Mutating a minibinder against 60S ribosomal protein L27

Our target is the eukaryotic 60S ribosomal protein L27, with this sequence: MVKFLKPGKVVILLSGRYAGKKAVIVQNKDDGSSLRPYGHAVVVGLSKEPRKVIRKISQKKQARRSSIKTFIKTVNYQHMMPTRYTLDVDLKNVISAEALETATKKTEARKEAKKLLEEKFKSGKNRWFFSKLRF

The minibinder we start from has this sequence: GEDVEDEFWDALDRLLRMFQRKLDRLEEEAKSEEEYRRRFEKFMRYILREYRRILRRFMRALRRERQ

Here is the predicted structure of the unmutated complex.
């Protein structure tokens, strides 16, 4: 388990609100903590709900098409499945245990992570991470 | 060794491909948001069980090699 779960590894979440979503590991706690006495990691993922009612998209929203939605979550190692993919984005400086202590700090960290991921997306790299889980 | 790790990644790749295919099918077949969510949750529990089985097999094989 711990062998493959390192910062930068792309994983699929297997449970919780974001089940089925892609995320990248940012920080590991292999031995757990007092509040989470199990191996876990902080991940940053791309928000995407299971099937949505299809809505008409106005052409005025075209400038927002490159925008992504992100989430930050602490996840039990047993609820994430590793993939062969990695994501080379420096998220550890933006997302730390201290950054998640309050709702205000967490929101700021999520916004910074969104910026970094949008830059990576616009560069054209890591297309698998940014695509829907479809083939 | 490499054979054990290759088998692990091959099994995960197969599981991921099946997961993606079934998600596509579910999106096409479900007639309501409630049906989709219920079937999706059931399917995710299946995926979690299969991943845990693959992981146990891998960890057991690794221990045999390193003894």

All the structures and outcomes that follow are predictions from a structural model, plausible but untested by experiment.

We begin with p.Glu5Asp + p.Leu16Phe + p.Phe19Tyr + p.Tyr36Phe, which is predicted to diminish binding relative to the starting design. In the binder's first helix, position 16 leaves target Trp128 for Ile12 and Thr83, while position 19 leaves target Gly20 and Leu133, also for Ile12. Asp5 keeps the salt bridge to target Lys3, but in the second helix Phe36 lets go of target Pro50 and Arg51. The bulkier side chains at 16 and 19 may fit poorly together, although we cannot separate their effects from the rest.

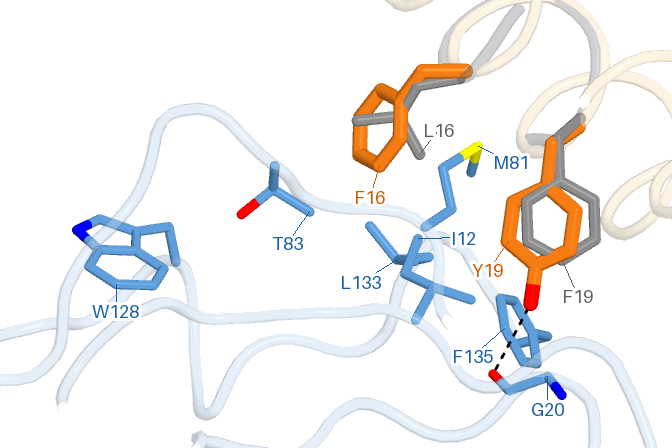
Here are p.Leu16Phe + p.Phe19Tyr near target Ile12, Trp128 and Leu133, with old side chains in gray, new ones in orange and target residues in blue. The close-ups each come from a single predicted structure, whose polar contacts are dashed; the text counts only contacts that most of the models share.

The mutant p.Val4Ile + p.Asp10Glu + p.Gln20Met + p.Glu27Ala ranks level with the start. Glu10 keeps its negative charge yet loses the salt bridge to target Arg84, and Met20 holds target Leu133 but not Phe135. Positions 4 and 27 have little or no contact either way. New packing elsewhere, including binder Leu15 against target Met81, may offset the losses.

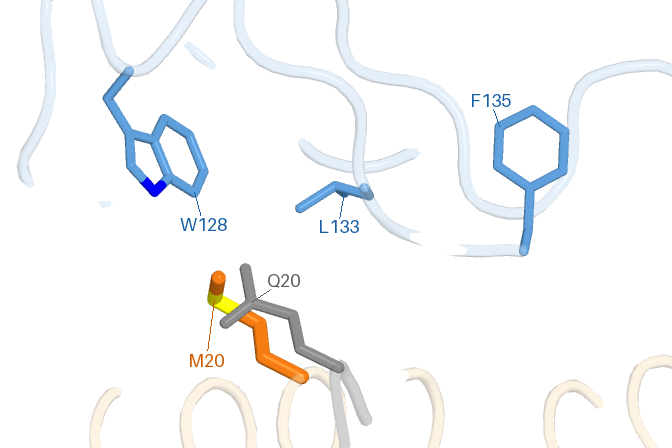
The mutation p.Gln20Met is shown with target Trp128, Leu133 and Phe135.

With p.Glu5Asp + p.Leu23Tyr + p.Glu27Trp + p.Glu33Ala, predicted binding is essentially unchanged. Tyr23 lies against target Leu133 and Arg134, and Trp27 against that same arginine, where the old side chains only grazed the surface. Asp5 still pairs with target Lys3, and Ala33 sits clear. Notice that adding aromatic contact at the target's C-terminal end need not improve a design.

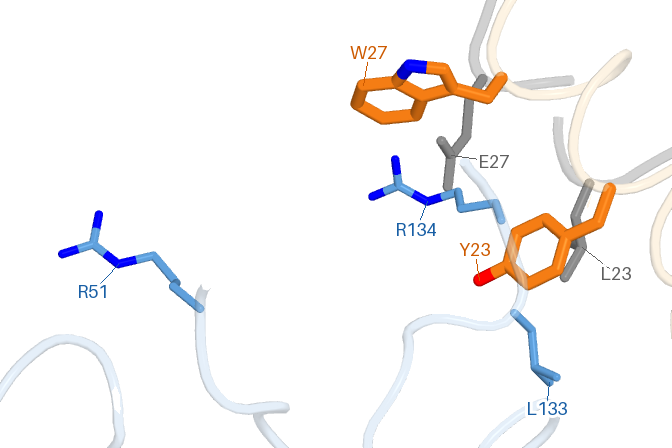
We see p.Leu23Tyr + p.Glu27Trp beside target Arg51, Leu133 and Arg134.

A single mutation, p.Lys31Glu, makes no real difference to the ranking. This residue is in the loop between the binder's helices, and neither side chain engages the target, which probably explains why reversing the charge is tolerated.

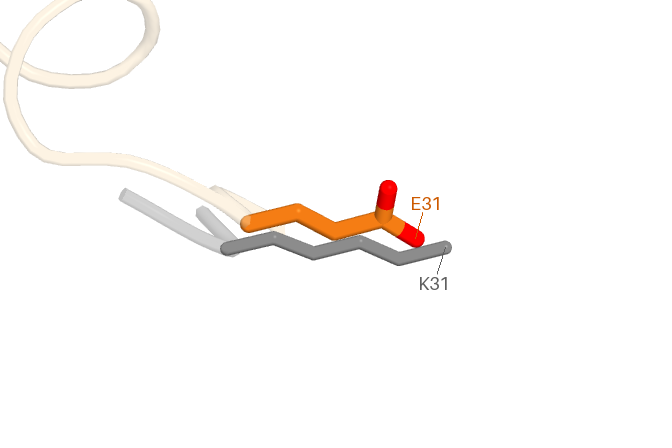
This is p.Lys31Glu, with no target residue near enough to draw.

Now take p.Leu15Ile + p.Gln20Leu + p.Ala30Arg + p.Tyr36Trp, which ranks alongside the starting design. Ile15 settles against target Met81, but Leu20 gives up most of the glutamine's contact with target Leu133 and Phe135. Trp36 moves from target Pro50 and Arg51 to Phe135, and Arg30 stays out of the interface. It looks like an even exchange of contacts.

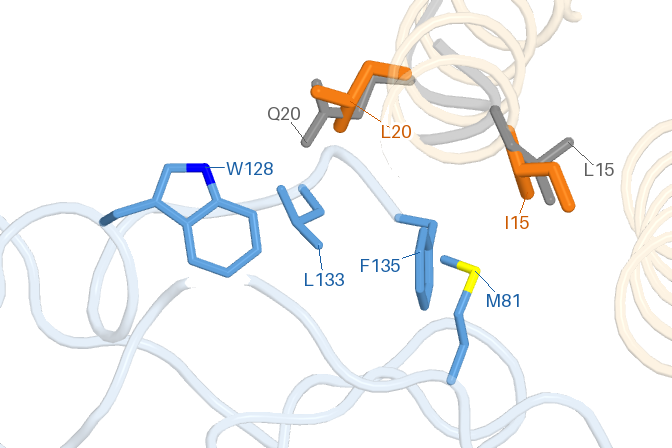
The mutations p.Leu15Ile + p.Gln20Leu appear with target Met81, Trp128, Leu133 and Phe135.

The combination p.Glu27Asp + p.Ala30Leu + p.Tyr36Met + p.Phe40Glu is predicted to diminish binding sharply. Binder Phe40 rests on target Ala19, whereas its replacement lies against target Phe135, which binder Gln20 no longer reaches. Met36 loses the tyrosine's contacts, and Asp27 and Leu30 make little or none. One possible cause is the cost of putting a carboxylate, which prefers water, against a nonpolar surface, but no mutant tests that alone.

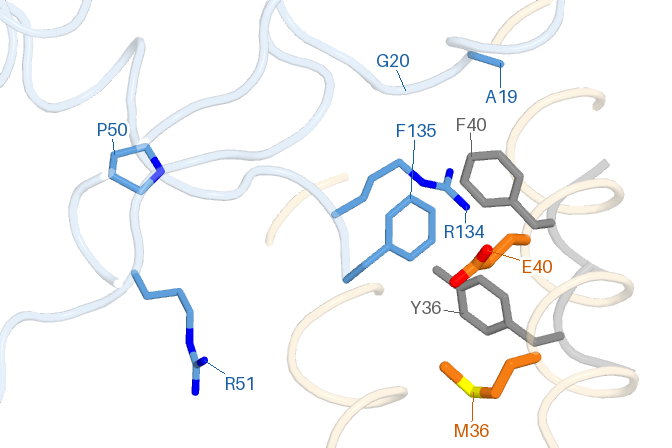
This view shows p.Tyr36Met + p.Phe40Glu with target Ala19, Pro50, Arg51 and Phe135.

Next comes p.Arg52His, and it is predicted to boost binding. The arginine, in the second helix, only brushes target Gln78 and His79. Histidine nestles against Gln78 and forms a hydrogen bond to its backbone, and farther away binder Glu27 gains a salt bridge to target Arg134. Here we can credit a single mutation, probably because the compact ring places a polar group where the target's backbone can use it. We carry His52 forward in the new running best.

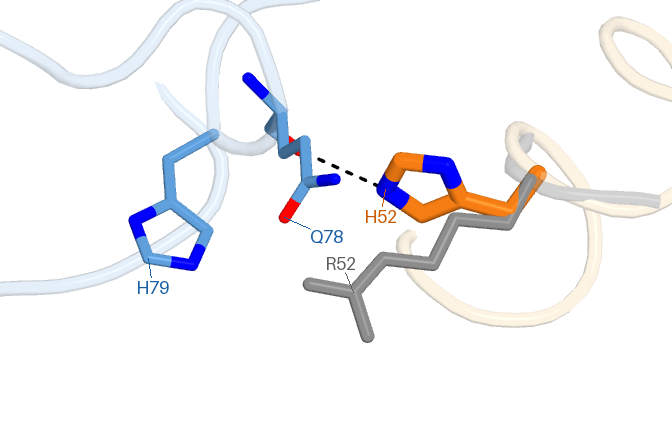
The mutation p.Arg52His is drawn beside target Gln78 and His79.

On that background, p.Glu5Asp + p.Gln20Met + p.Glu27Gln + p.Ile47Phe ranks far lower. Met20 spreads over target Trp128, Leu133 and Phe135, and Phe47 gains target Leu14 and Met81. However, Gln27 loses the salt bridge to target Arg134, and binder Met44 comes away from target Ala19 and Gly20. Since we have seen Asp5 and Met20 in neutral mutants, we might suspect the bulky Phe47 of disturbing how its neighbors sit.

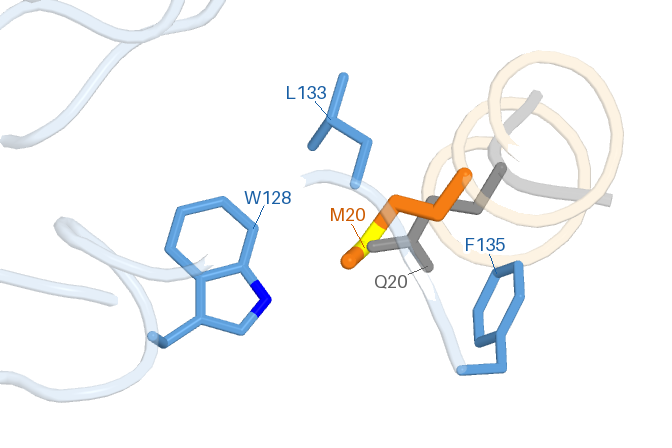
Target Trp128, Leu133 and Phe135 are shown around p.Gln20Met.

The mutation p.Phe58Met leaves predicted binding about where it is. Methionine, toward the end of the second helix, covers target Phe4 as the phenylalanine does, suggesting that this contact does not require an aromatic ring. The running best keeps Phe58.

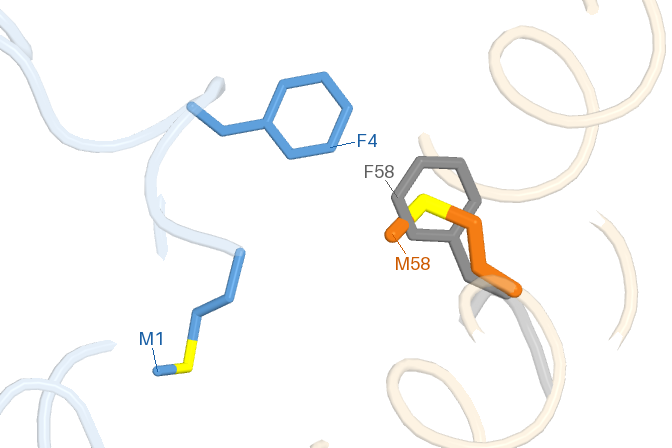
Here is p.Phe58Met with target Met1 and Phe4.

For p.Phe8Met + p.Asp24Pro + p.Glu27Met + p.Met44Pro, the ranking is far lower. The original residues contact target Phe4, Arg134 and the patch of Leu14, Ala19 and Gly20, but the mutant cannot be placed reliably on the target, so we have no new contacts to read. Proline lacks the backbone hydrogen-bond donor that a helix relies on, and putting one in each helix plausibly damages the fold.

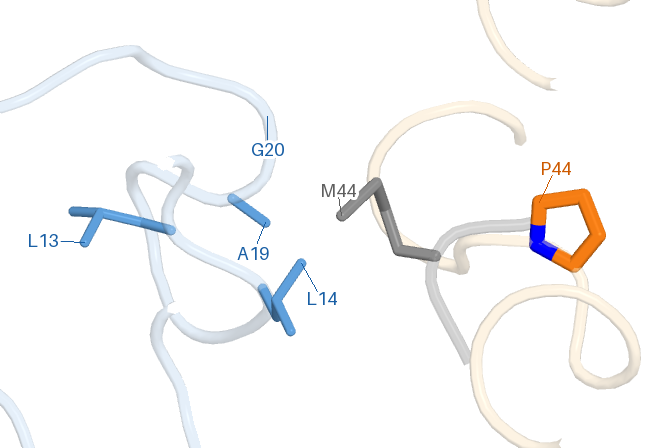
The mutation p.Met44Pro is shown near target Leu14, Ala19 and Gly20, with the mutant laid onto the earlier design's pose.

The mutant p.Trp9Thr + p.Gln20Val + p.Phe40Thr + p.Met44Tyr is predicted to diminish binding greatly. Binder Trp9 spans target Phe4, Pro82, Thr83 and Arg84, while the small threonine hardly reaches Phe4. Thr40 leaves target Ala19, and Tyr44 keeps target Ala19 and Gly20 but loses Leu14. Val20 does add contact at the target's C-terminus, but that apparently cannot make up for thinner packing on both helices.

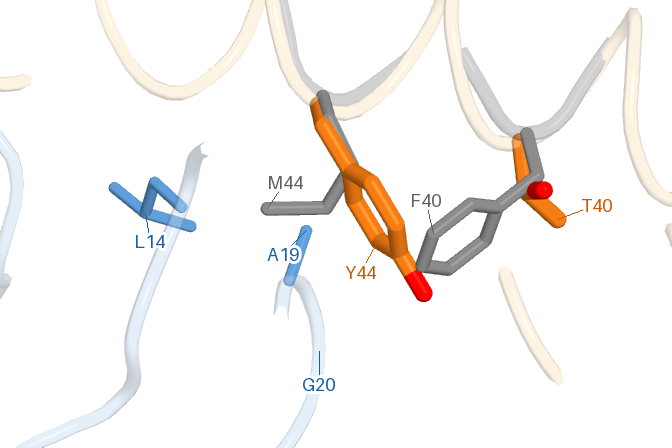
We see p.Phe40Thr + p.Met44Tyr by target Leu14, Ala19 and Gly20, with the old binder laid onto the new pose.

With p.Glu5Asp + p.Asp24Arg + p.His52Gln + p.Phe58Ile, we get roughly a tie with the running best. Gln52 loses the hydrogen bond to target Gln78, Ile58 leaves target Phe4, and Arg24 only skims target Arg134, while Asp5 preserves the glutamate's contacts. Why is there no penalty? Perhaps other residues compensate, as binder Tyr51 gains a hydrogen bond to the backbone of target Met80, and binder Phe8 reaches target Pro82.

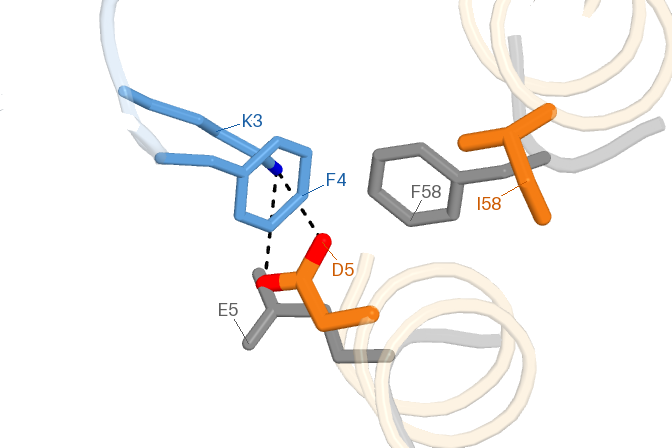
The mutations p.Glu5Asp + p.Phe58Ile appear beside target Lys3 and Phe4.

Now consider p.Asp6Glu + p.Leu12Val + p.Phe19Leu + p.Asp24Lys, which ranks higher. Glu6, a carbon longer than aspartate, forms a new salt bridge to target Arg84, and position 24 moves from target Arg134 to Phe135. The smaller side chains give up contact: Val12 keeps target Met81 but not Pro82, and Leu19 scarcely meets the target. Meanwhile binder Phe8 gains target Pro82, and binder Leu16 gains target Met81. The added charge pair and the repacking could each help, and we carry all four mutations forward in the running best.

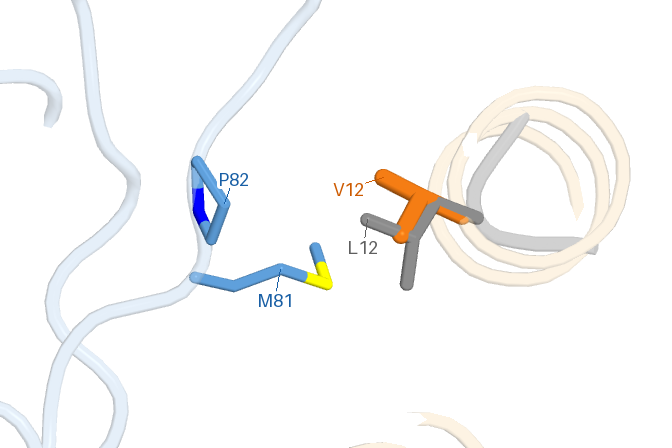
This is p.Leu12Val with target Met81 and Pro82.

Against this design, p.Tyr36Lys + p.Phe40Met + p.Leu48Phe + p.Phe58Ile has no clear effect on predicted binding. Lys36 loses the hydrogen bond that the tyrosine now makes to target Arg134, and Met40 slips off target Ala19. Phe48 keeps target Leu14 and adds His79, while Ile58 stays on target Phe4. Either the gains balance the losses, or the lost contacts matter little.

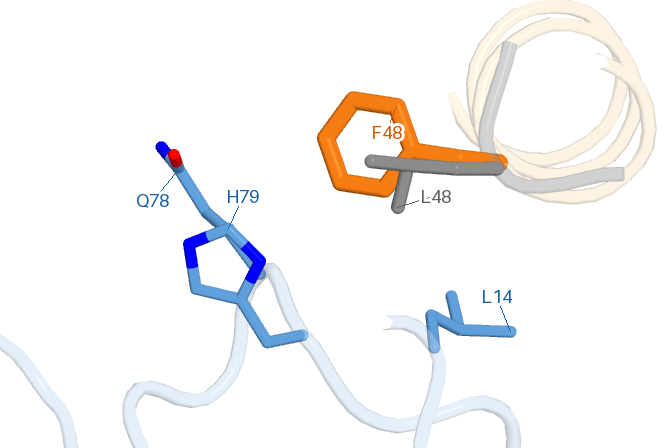
Target Leu14, Gln78 and His79 are drawn around p.Leu48Phe.

The mutant p.Trp9Leu + p.Glu27Ala + p.Leu48Glu + p.Leu62Glu ranks about even with the running best. Leu9 retains target Phe4 and Arg84, more than threonine manages, though it loses Pro82 and Thr83. Glu48 stays against target Leu14 and hydrogen-bonds to His79, Glu62 finds a salt bridge with target Lys3, and position 27 shifts from target Arg134 to Phe135. Both new acids have polar partners, which may pay for the missing tryptophan.

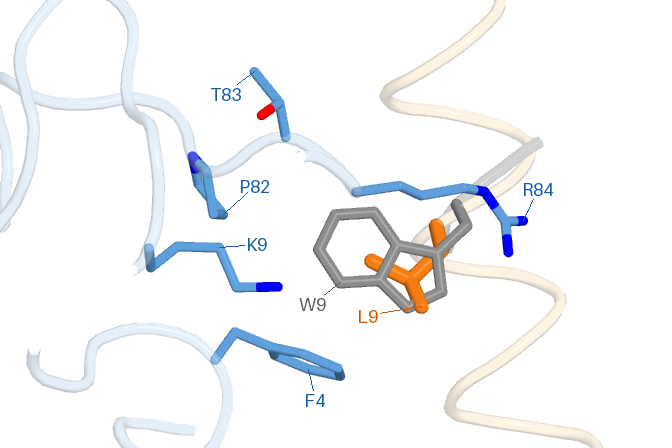
Here p.Trp9Leu is shown with target Phe4, Pro82, Thr83 and Arg84.

With p.Leu26Ala + p.Glu27Ala + p.Phe40Ala + p.Leu48Phe, predicted binding holds steady. Ala27 and Ala40 lose target Arg134 and Ala19, respectively, and position 26 has no contact to lose. Phe48 again adds target His79. So the ring at 40 seems dispensable here, and its absence alone is unlikely to explain the earlier large drops.

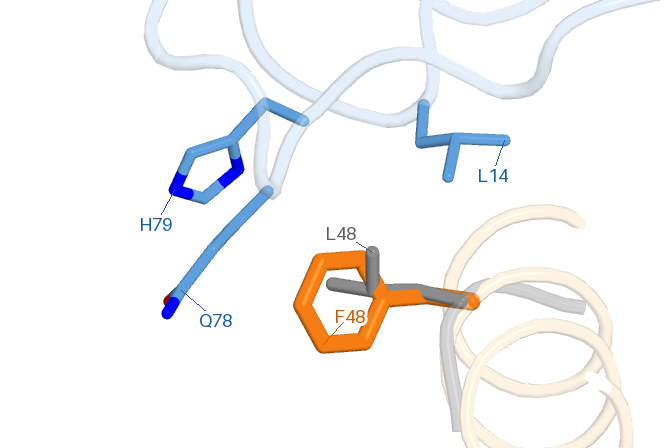
The mutation p.Leu48Phe appears beside target Leu14, Gln78 and His79.

The mutation p.Glu65Ala ranks neither higher nor lower to any clear degree. Near the end of the second helix, neither residue makes lasting contact with the target, so there is presumably little to gain or lose.

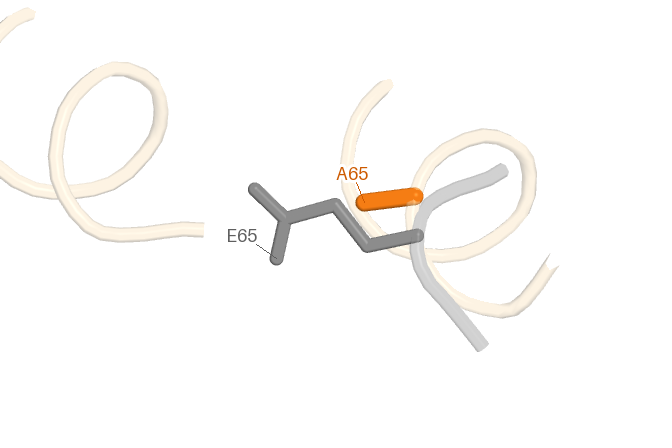
This view shows p.Glu65Ala, with no target residue within drawing range.

The combination p.Leu16Ile + p.Glu33Pro + p.Phe40Ala + p.Ala61Met comes out on a par with the running best. Ile16 keeps target Trp128 while trading Met81 for Ile12 and Thr83, and Ala40 again releases target Ala19. Positions 33 and 61 remain off the interface. This proline may be tolerated because it sits at the start of the second helix, where its missing hydrogen-bond donor matters less.

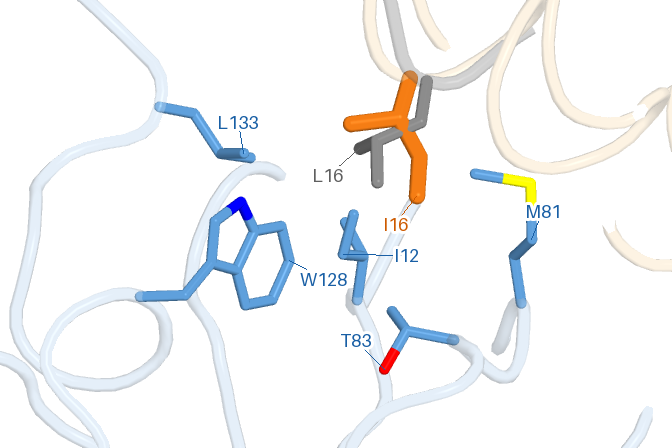
We see p.Leu16Ile among target Ile12, Met81, Thr83 and Trp128.

The best design overall therefore carries p.Asp6Glu + p.Leu12Val + p.Phe19Leu + p.Asp24Lys + p.Arg52His. It ranks higher than the start, and its interface is predicted with confidence. Here is its sequence: GEDVEEEFWDAVDRLLRMLQRKLKRLEEEAKSEEEYRRRFEKFMRYILREYHRILRRFMRALRRERQ

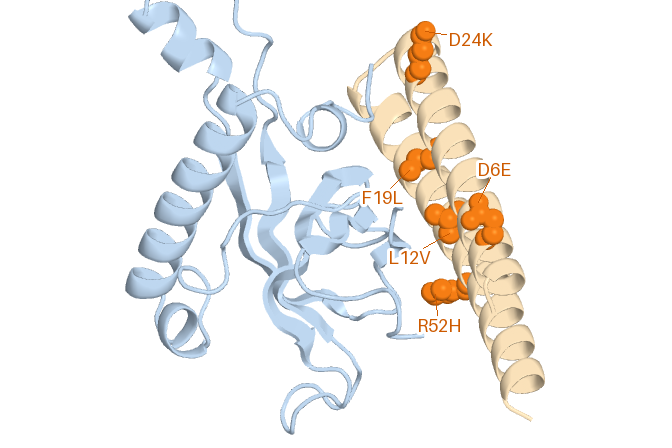
The whole final complex has the target in pale blue and the binder in pale orange, with side chains that differ from the start as orange spheres.

So what does this target want? The predictions favor a nonpolar face built from both helices. On the first, Phe8 and Trp9 cover target Phe4 and Pro82, while aliphatic residues at 12, 15 and 16 meet target Met81, with 16 also reaching Trp128. On the second, Met44 covers target Leu14, Ala19 and Gly20, and Tyr51 spans target Leu14, Met81 and Pro82, supported by nonpolar residues at 48, 55 and 58.

Around that face, they favor an acid at 5 for target Lys3, acids at 6, 10 and 13 for target Arg84, and histidine at 52 for the backbone of target Gln78. Only the histidine's benefit is isolated, and even it can be replaced when other positions change too. Extra contact with the target's C-terminal residues brings no reliable gain.

The predictions argue against prolines within the body of a helix. More tentatively, because these mutations come in groups, they disfavor larger aromatics at 16, 19 and 47, a small polar residue at 9, a polar or charged one at 40, and changes that pull Met44 off its patch.